# Minibinder swaps against a Kitasatospora cystarginea STAS domain-containing protein

The target was a STAS domain-containing protein from Kitasatospora cystarginea.

Target sequence: MPAPDMKTATTRIGDALVCSLAGYAHIDNEQDLHHKLHQALAQHPALLVIDLHAVDLFTTSTLHTLLTARRTAFAAGVPLVLAAPTPQARRVLEITQTDTLFRMFPTLTEALHECASSKPGTPLPTSLLQRVGELPLRSGAGAR

Starting binder sequence: SNLIMFDEKTFKKVKKMVLKMVKEAKKKGVSEKKVKKMLKKLLRKVVNKQPGLSKKEKKRMYDQEFGVFWAAVQFLLSQ

Modelled complex:
């Protein structure tokens, strides 16, 4: 493999599980990421955070895997959010128009603070230009 | 940071152009290979017009922006 393998580590922080991804996903390591995310969801955590801060190349393969995890999380009643996407990842999500499908936070700390300490009933879109430290929580029965 | 990317204004303009290109390519059945060439031409024109960058910096900007836009275009073409 000419590029580093995707590595995924799962850490428990309170009632949340944090899956940290590093490297980049391609067809050879997509299965491991998929398996790890499904394992995390099967634990029925109060929150699953996918930490992207170390994903140097956000690929189409990673996006497909995240979309599958989103569907699984919804079916399982597990809130799923993205943390710390790199500038490259943020723009791929924006161009593909899939950014509106995920709650995104600039940092892992913000994701945990905003979601683990409140009742995230409905995913809220996160602007990349959102002010630091504040993400309004909104009750929205129709935002599903 | 070592990233040399379009500013937000330029990014939004290029995004609009690329989304239009992909939509028309899907409507007309343009091959992925031809869409890749169209994208390369578009990004080269935009990057070459960016002020205040050396030739080396323009190459880095092109490589980085092509990586972003091509990944997204491949996804959109697969939809």

All structures and binding effects described here were predicted by computation, and none was measured.

## 1. F to L at position 75

In the starting design, the first incumbent, F75 on binder helix 3 packed against target T60, L63, H64, L67, T96 and T98. Swapping it for L gave a poorer predicted binder. L75 reached only L63, H64 and T96, and binder F11 lost its packing on target E94. Leucine is hydrophobic but probably too small to fill the space the ring had occupied.

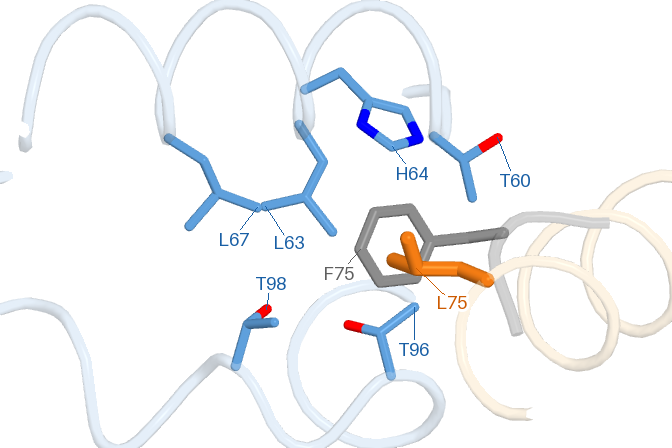
F to L at position 75 beside target T60, L63, H64, L67, T96 and T98, with the old side chain gray, the new one orange and target residues blue. The close-ups each come from a single predicted structure, whose polar contacts are dashed; the description keeps to bonds found in a majority of the models.

## 2. A to W at position 72 and F to N at position 75

Both swaps fell on binder helix 3, where A72 rested on target I95 and F75 lay in its pocket. The variant ranked far worse, and its position on the target could not be predicted reliably. Crowding by the tryptophan and loss of the phenyl ring were both plausible causes, but the paired swaps could not separate them.

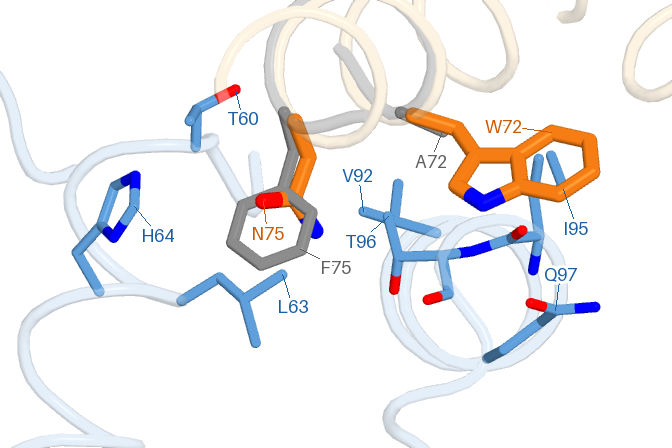
A to W at position 72 and F to N at position 75, overlaid on the earlier pose near target T60, L63, H64, I95 and T96.

## 3. A to I at position 72

This variant changed only binder A72, whose methyl group touched target I95. The predicted effect was strongly negative, and no dependable binding arrangement emerged. Helix 3 probably lay too close to the target here to admit a larger, branched side chain, even a hydrophobic one.

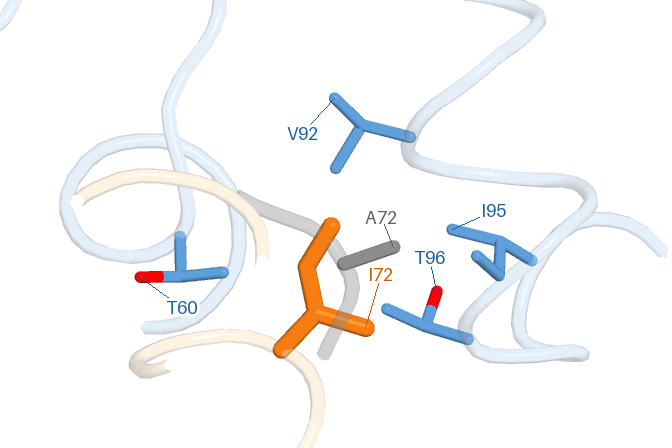
A to I at position 72, with target T60, V92, I95 and T96.

## 4. A to D at position 72

Here an acid replaced the same binder alanine next to target I95. The swap was computed to be highly unfavorable, again leaving the placement of the binder uncertain. Burying a carboxylate against a hydrocarbon surface is costly. Together with the isoleucine result, this suggested a tight, nonpolar site.

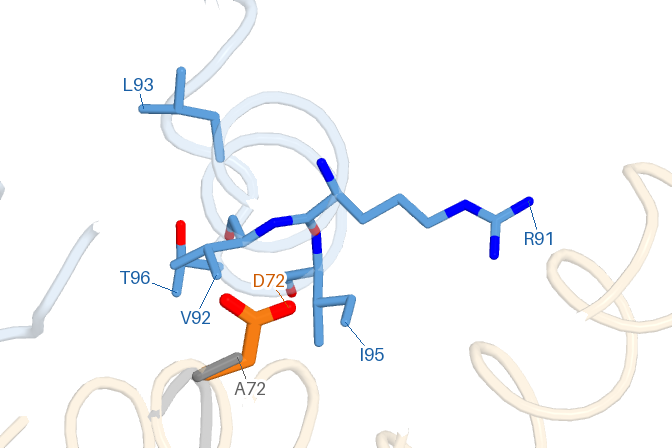
A to D at position 72, overlaid on the earlier pose near target R91, V92, I95 and T96.

## 5. E to N at position 8

E8, on binder helix 1, formed a salt bridge with target R91. With N in its place, the variant ranked about level with the incumbent and was not kept. N8 made no lasting contact with the target. The bridge seemed dispensable in this design, perhaps because binder E65 also paired with R91.

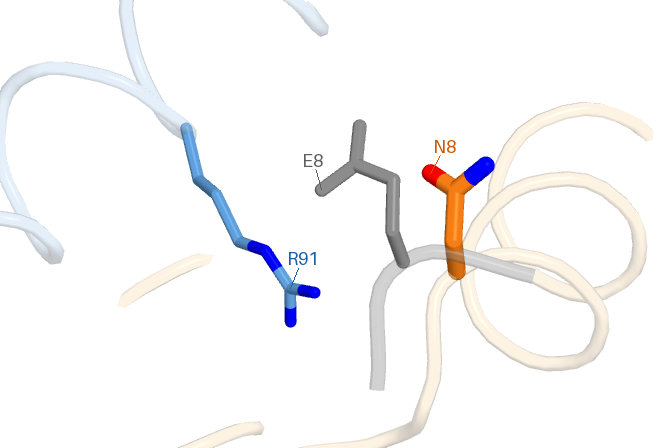
E to N at position 8, with target R91.

## 6. K to D at position 15 and L to F at position 76

K15 on binder helix 1 packed on target E94 and I95 and formed a salt bridge with E94, while L76 on helix 3 touched target T96. Changing both gave a much poorer predicted binder with no trustworthy docked structure. D15 would have put like charges together at E94, and F76 may have been too bulky. Neither explanation was tested alone.

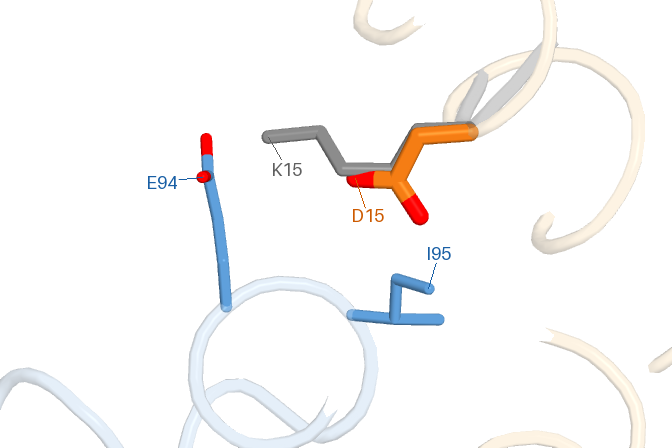
K to D at position 15, overlaid on the earlier pose near target E94 and I95.

## 7. F to S at position 75

Serine replaced the binder ring that spanned the target surface from L63 and L67 to T96 and T98. The modelled interface deteriorated sharply. S75 only grazed target T60, L63 and T96. A small polar group apparently left the pocket nearly empty, which fit a larger loss than leucine had caused.

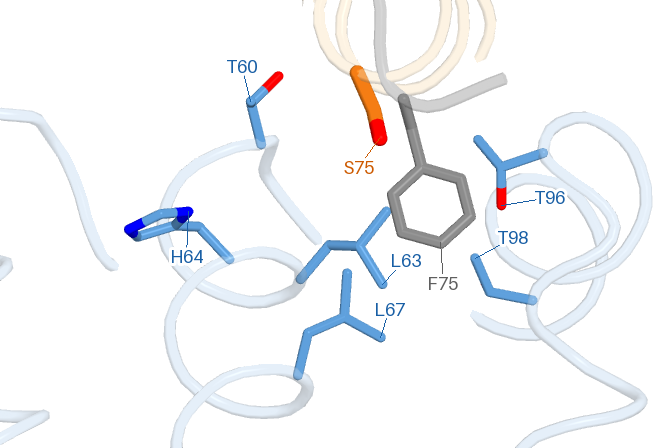
F to S at position 75, with target T60, L63, H64, L67, T96 and T98.

## 8. L to N at position 3 and Q to R at position 79

These swaps lay in loops at opposite ends of the binder. L3 had no stable target contact, and Q79 only brushed target H64. The predicted effect was positive, and the variant became the incumbent, carrying both swaps forward.

Neither N3 nor R79 held a contact with the target. The gains appeared on binder helix 3, where A71 now packed on target T59 and V92, and Q74 hydrogen-bonded to target T60. The helix may have seated slightly differently, but the contacts did not show why, or which swap was responsible.

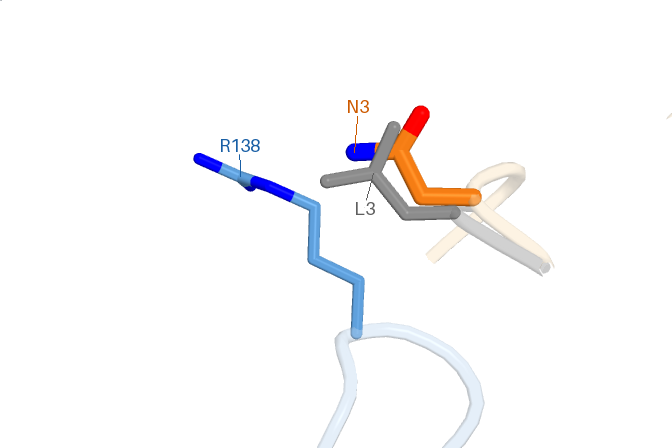
L to N at position 3 near target R138, with the old binder overlaid on the new pose.

## 9. E to Q at position 8 and F to K at position 75

In the new incumbent, binder E8 paired with target R91 while sitting near the like-charged E94, and F75 still occupied its pocket. This variant ranked far worse.

Q8 hardly reached R91. K75 packed only on target T96 and hydrogen-bonded to its backbone, and the binder shifted. Binder N3, M5 and Q64 gained contacts around target P87 and Q88, but the K15 salt bridge and some packing by binder F11 and A71 were lost. The earlier single swaps made the missing ring the likelier cause.

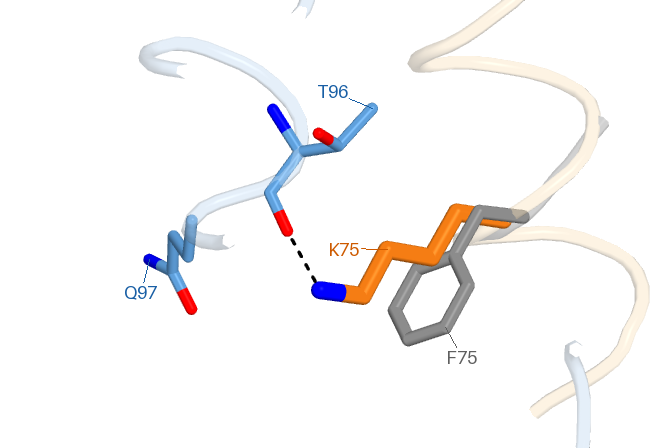
F to K at position 75 near target T96 and Q97, with the old binder overlaid on the new pose.

## 10. L to I at position 53 and A to W at position 71

L53 sat in a binder loop without regular target contact. A71, on helix 3, packed on target T59 and V92 and made a backbone hydrogen bond to T60. The pair of swaps was computed to be unfavorable.

I53 stayed off the target. W71 hydrogen-bonded to the backbone of target F58 and packed on F58, T59, T60, L63, V92 and T96. However, binder Q74 lost its hold on T60, and binder V68 came away from R91. The large ring may have gained its contacts at its neighbors' expense, although an effect of I53 could not be excluded.

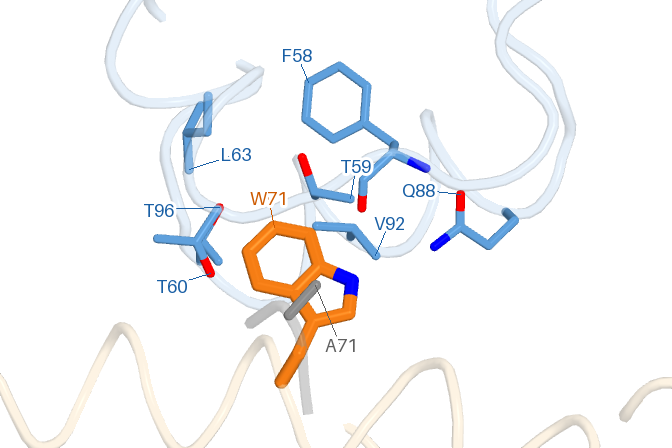
A to W at position 71, with target F58, T59, T60, L63, V92 and T96.

## 11. E to D at position 8 and F to L at position 11

Both side chains were on binder helix 1, with E8 bridging to target R91 and F11 lying across target R91, E94 and I95. The modelled interface deteriorated greatly. D8 no longer engaged the target, L11 touched only R91, and the salt bridge from binder K15 to E94 disappeared. Since the E8 bridge had been expendable earlier, the smaller side chain at 11 was the main suspect, though it was not tested alone.

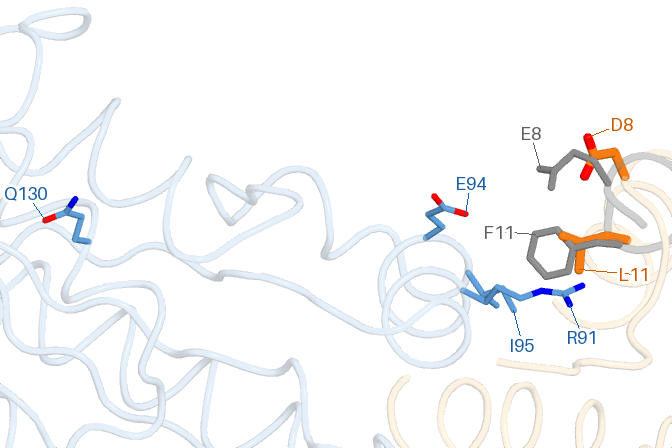
E to D at position 8 and F to L at position 11, with target R91, E94 and I95.

## 12. N to E at position 3 and Y to F at position 62

Neither N3 in the binder's opening loop nor Y62 on helix 3 had a persistent target contact. The predicted effect was neutral, and the incumbent stayed. E3 just skimmed target P87, and F62 remained out of contact, so these swaps probably altered little at the interface.

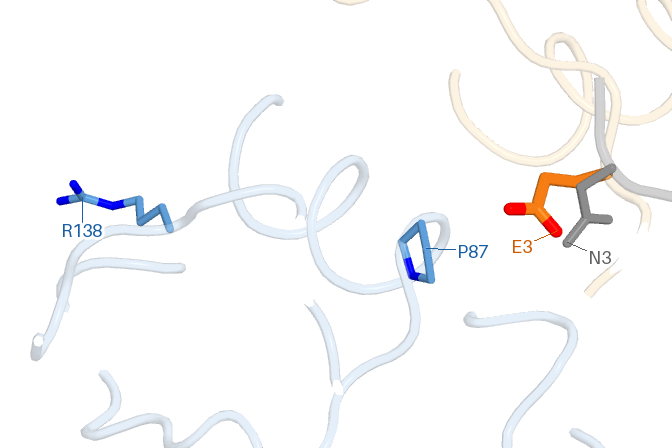
N to E at position 3, with target P87 and R138.

## 13. K to F at position 12

K12, on binder helix 1, made a salt bridge with target E94 in the incumbent. The phenylalanine variant ranked about the same and was not adopted. F12 found no regular partner on the target, and binder E8 no longer sat close to E94. Relief of that repulsion may have offset the lost bridge, or binder K15 may have been partner enough for E94.

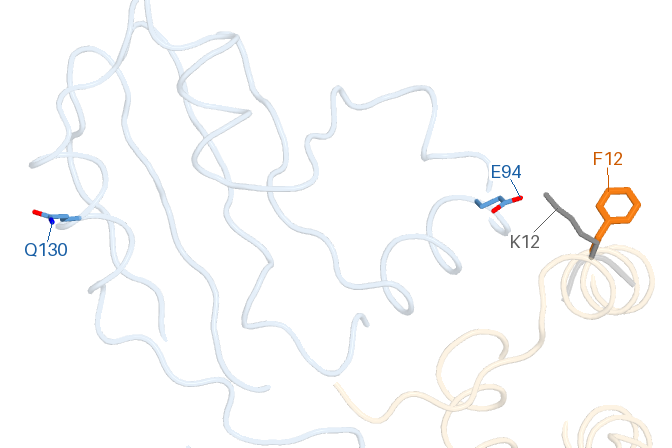
K to F at position 12, with target E94 and Q130.

## 14. N to E at position 3

This time binder N3, which had no firm target contact, was swapped by itself. The modelled interface was essentially unchanged in quality, and N3 was retained. E3 made only glancing contact with target P87 and Q88, neither of which offered a positive charge for it to pair with.

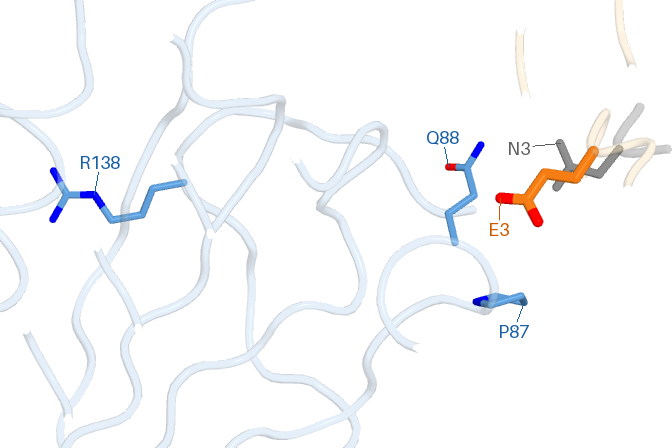
N to E at position 3, with target P87, Q88 and R138.

## 15. S to E at position 1 and E to L at position 8

S1 at the binder's tip lightly touched target R138, and E8 had its salt bridge to target R91. The result was a poorer predicted binder. E1 formed no lasting pair with R138, and L8 only grazed R91. Losing the bridge was an incomplete explanation, since asparagine had been tolerated there in the starting design. An exposed leucine or the new terminal acid may have contributed.

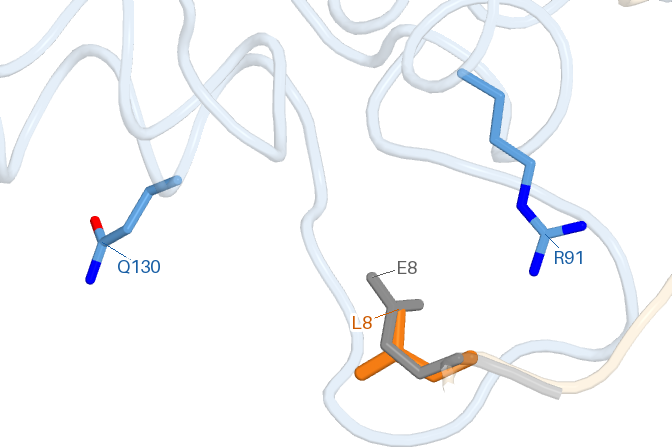
E to L at position 8, with target R91 and Q130.

## 16. K to T at position 12 and K to V at position 15

Both lysines on binder helix 1 formed salt bridges with target E94, and K15 also packed on target I95. Replacing them had a negative predicted effect. T12 was out of contact, V15 scarcely reached I95, and binder F11 lost its packing on E94. Because K12 alone had been replaceable, the cost probably came from losing K15 or from leaving E94 without either lysine.

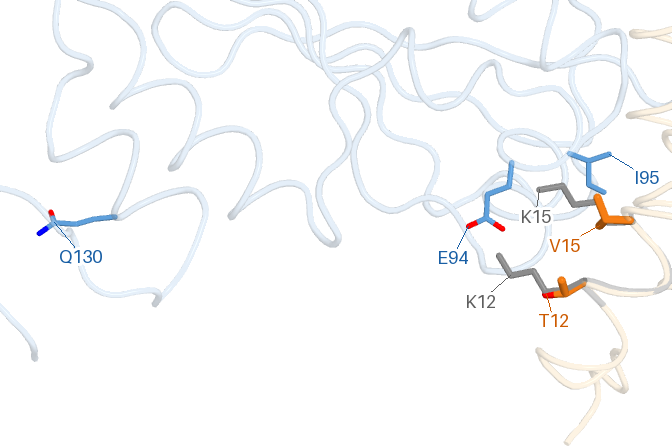
K to T at position 12 and K to V at position 15, with target E94 and I95.

## 17. V to T at position 68

V68, on binder helix 3, packed against target Q88 and R91. With threonine there, the modelled interface improved, and this variant became the incumbent. T68 kept the Q88 contact but not the one with R91, while binder M5 gained packing on target P87. Threonine has nearly the shape of valine, and its hydroxyl may have better suited these polar neighbors, although no new hydrogen bond was seen.

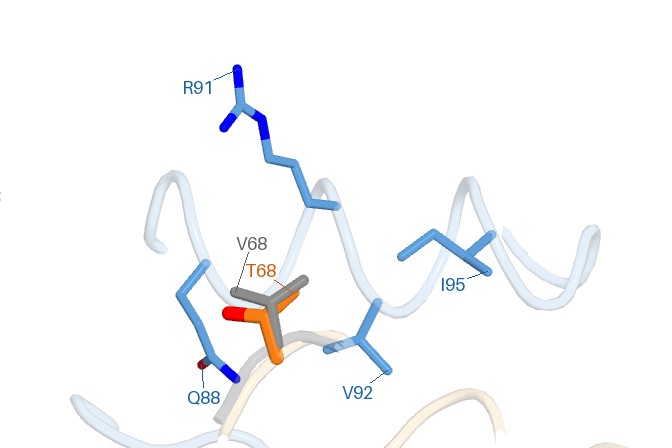
V to T at position 68, with target Q88, R91, V92 and I95.

## 18. F to G at position 6

F6, in the binder's opening loop, made a backbone hydrogen bond to target R91. The glycine swap was computed to be unfavorable. That bond vanished, along with the packing of binder M5 on target P87 and R91. Glycine has the same backbone bonding groups, so the likely problem was a more flexible loop that no longer held them in place.

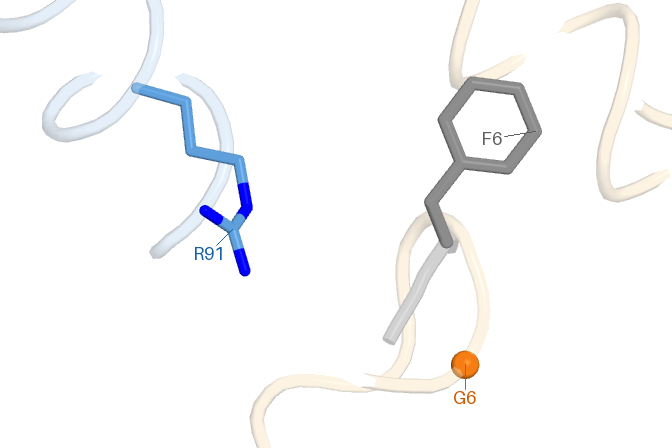
F to G at position 6, with target R91.

## 19. L to I at position 76

L76, near the end of binder helix 3, packed on target T96. The isoleucine variant was an equally good predicted binder, near enough, and the incumbent remained. I76 only brushed target I95 and T96, but binder L19 gained packing on I95 and binder S78 hydrogen-bonded to target H64. These small gains and losses may have cancelled out.

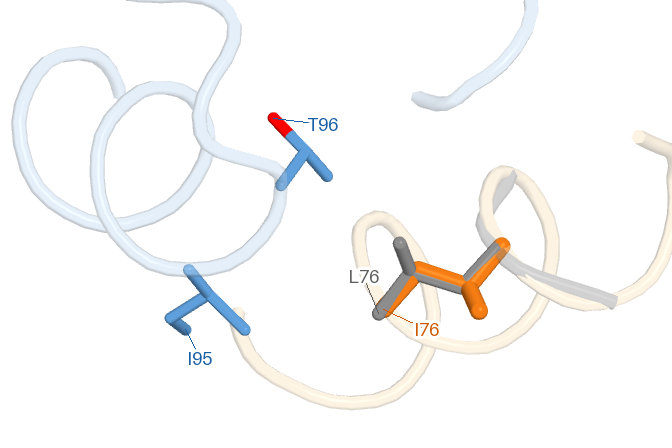
L to I at position 76, with target I95 and T96.

## The resulting design

The best design was variant 17, which carried L to N at position 3, V to T at position 68 and Q to R at position 79. It ranked far better than the start, and its interface was predicted with confidence.

Final binder sequence: SNNIMFDEKTFKKVKKMVLKMVKEAKKKGVSEKKVKKMLKKLLRKVVNKQPGLSKKEKKRMYDQEFGTFWAAVQFLLSR

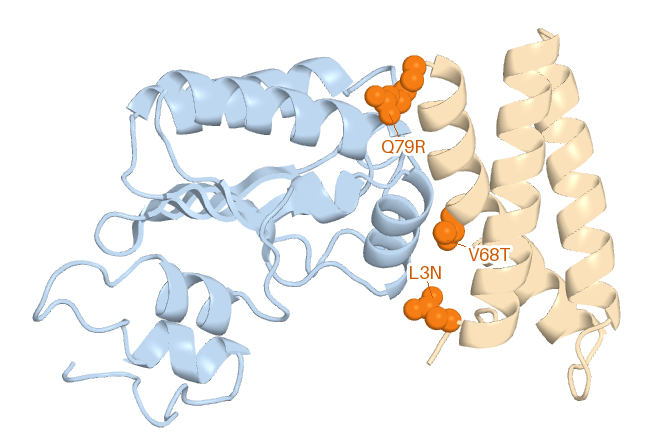
The whole final complex, with the target pale blue, the binder pale orange and the side chains that differ from the start as orange spheres.

## What the predictions favored against this target

On binder helix 3, the predictions favored a large aromatic side chain at position 75, against target L63, H64, L67, T96 and T98, and alanine at 72, against target I95. Shrinking the first, or adding bulk or charge at the second, was costly. Threonine was preferred to valine at 68, beside target Q88, and either leucine or isoleucine served at 76. Binder A71 and Q74 engaged the target around T60, and the variant with tryptophan at 71 ranked worse despite that ring's wider reach.

On helix 1, the evidence pointed to an aromatic ring at 11 across target R91, E94 and I95, and a long positive side chain at 15 for E94, though both inferences came from paired swaps. The salt bridges from binder positions 8 and 12 could each be lost singly with little predicted effect. Binder F69 on target I95 and binder E65 on target R91 were part of the interface but went untested.

In the opening loop, the predictions favored phenylalanine over glycine at 6, preserving the backbone bond to R91, and accepted either N or E at 3. The main things to avoid were emptying the pocket at 75, crowding position 72, loosening that loop and, more tentatively, stripping target E94 of both lysine partners.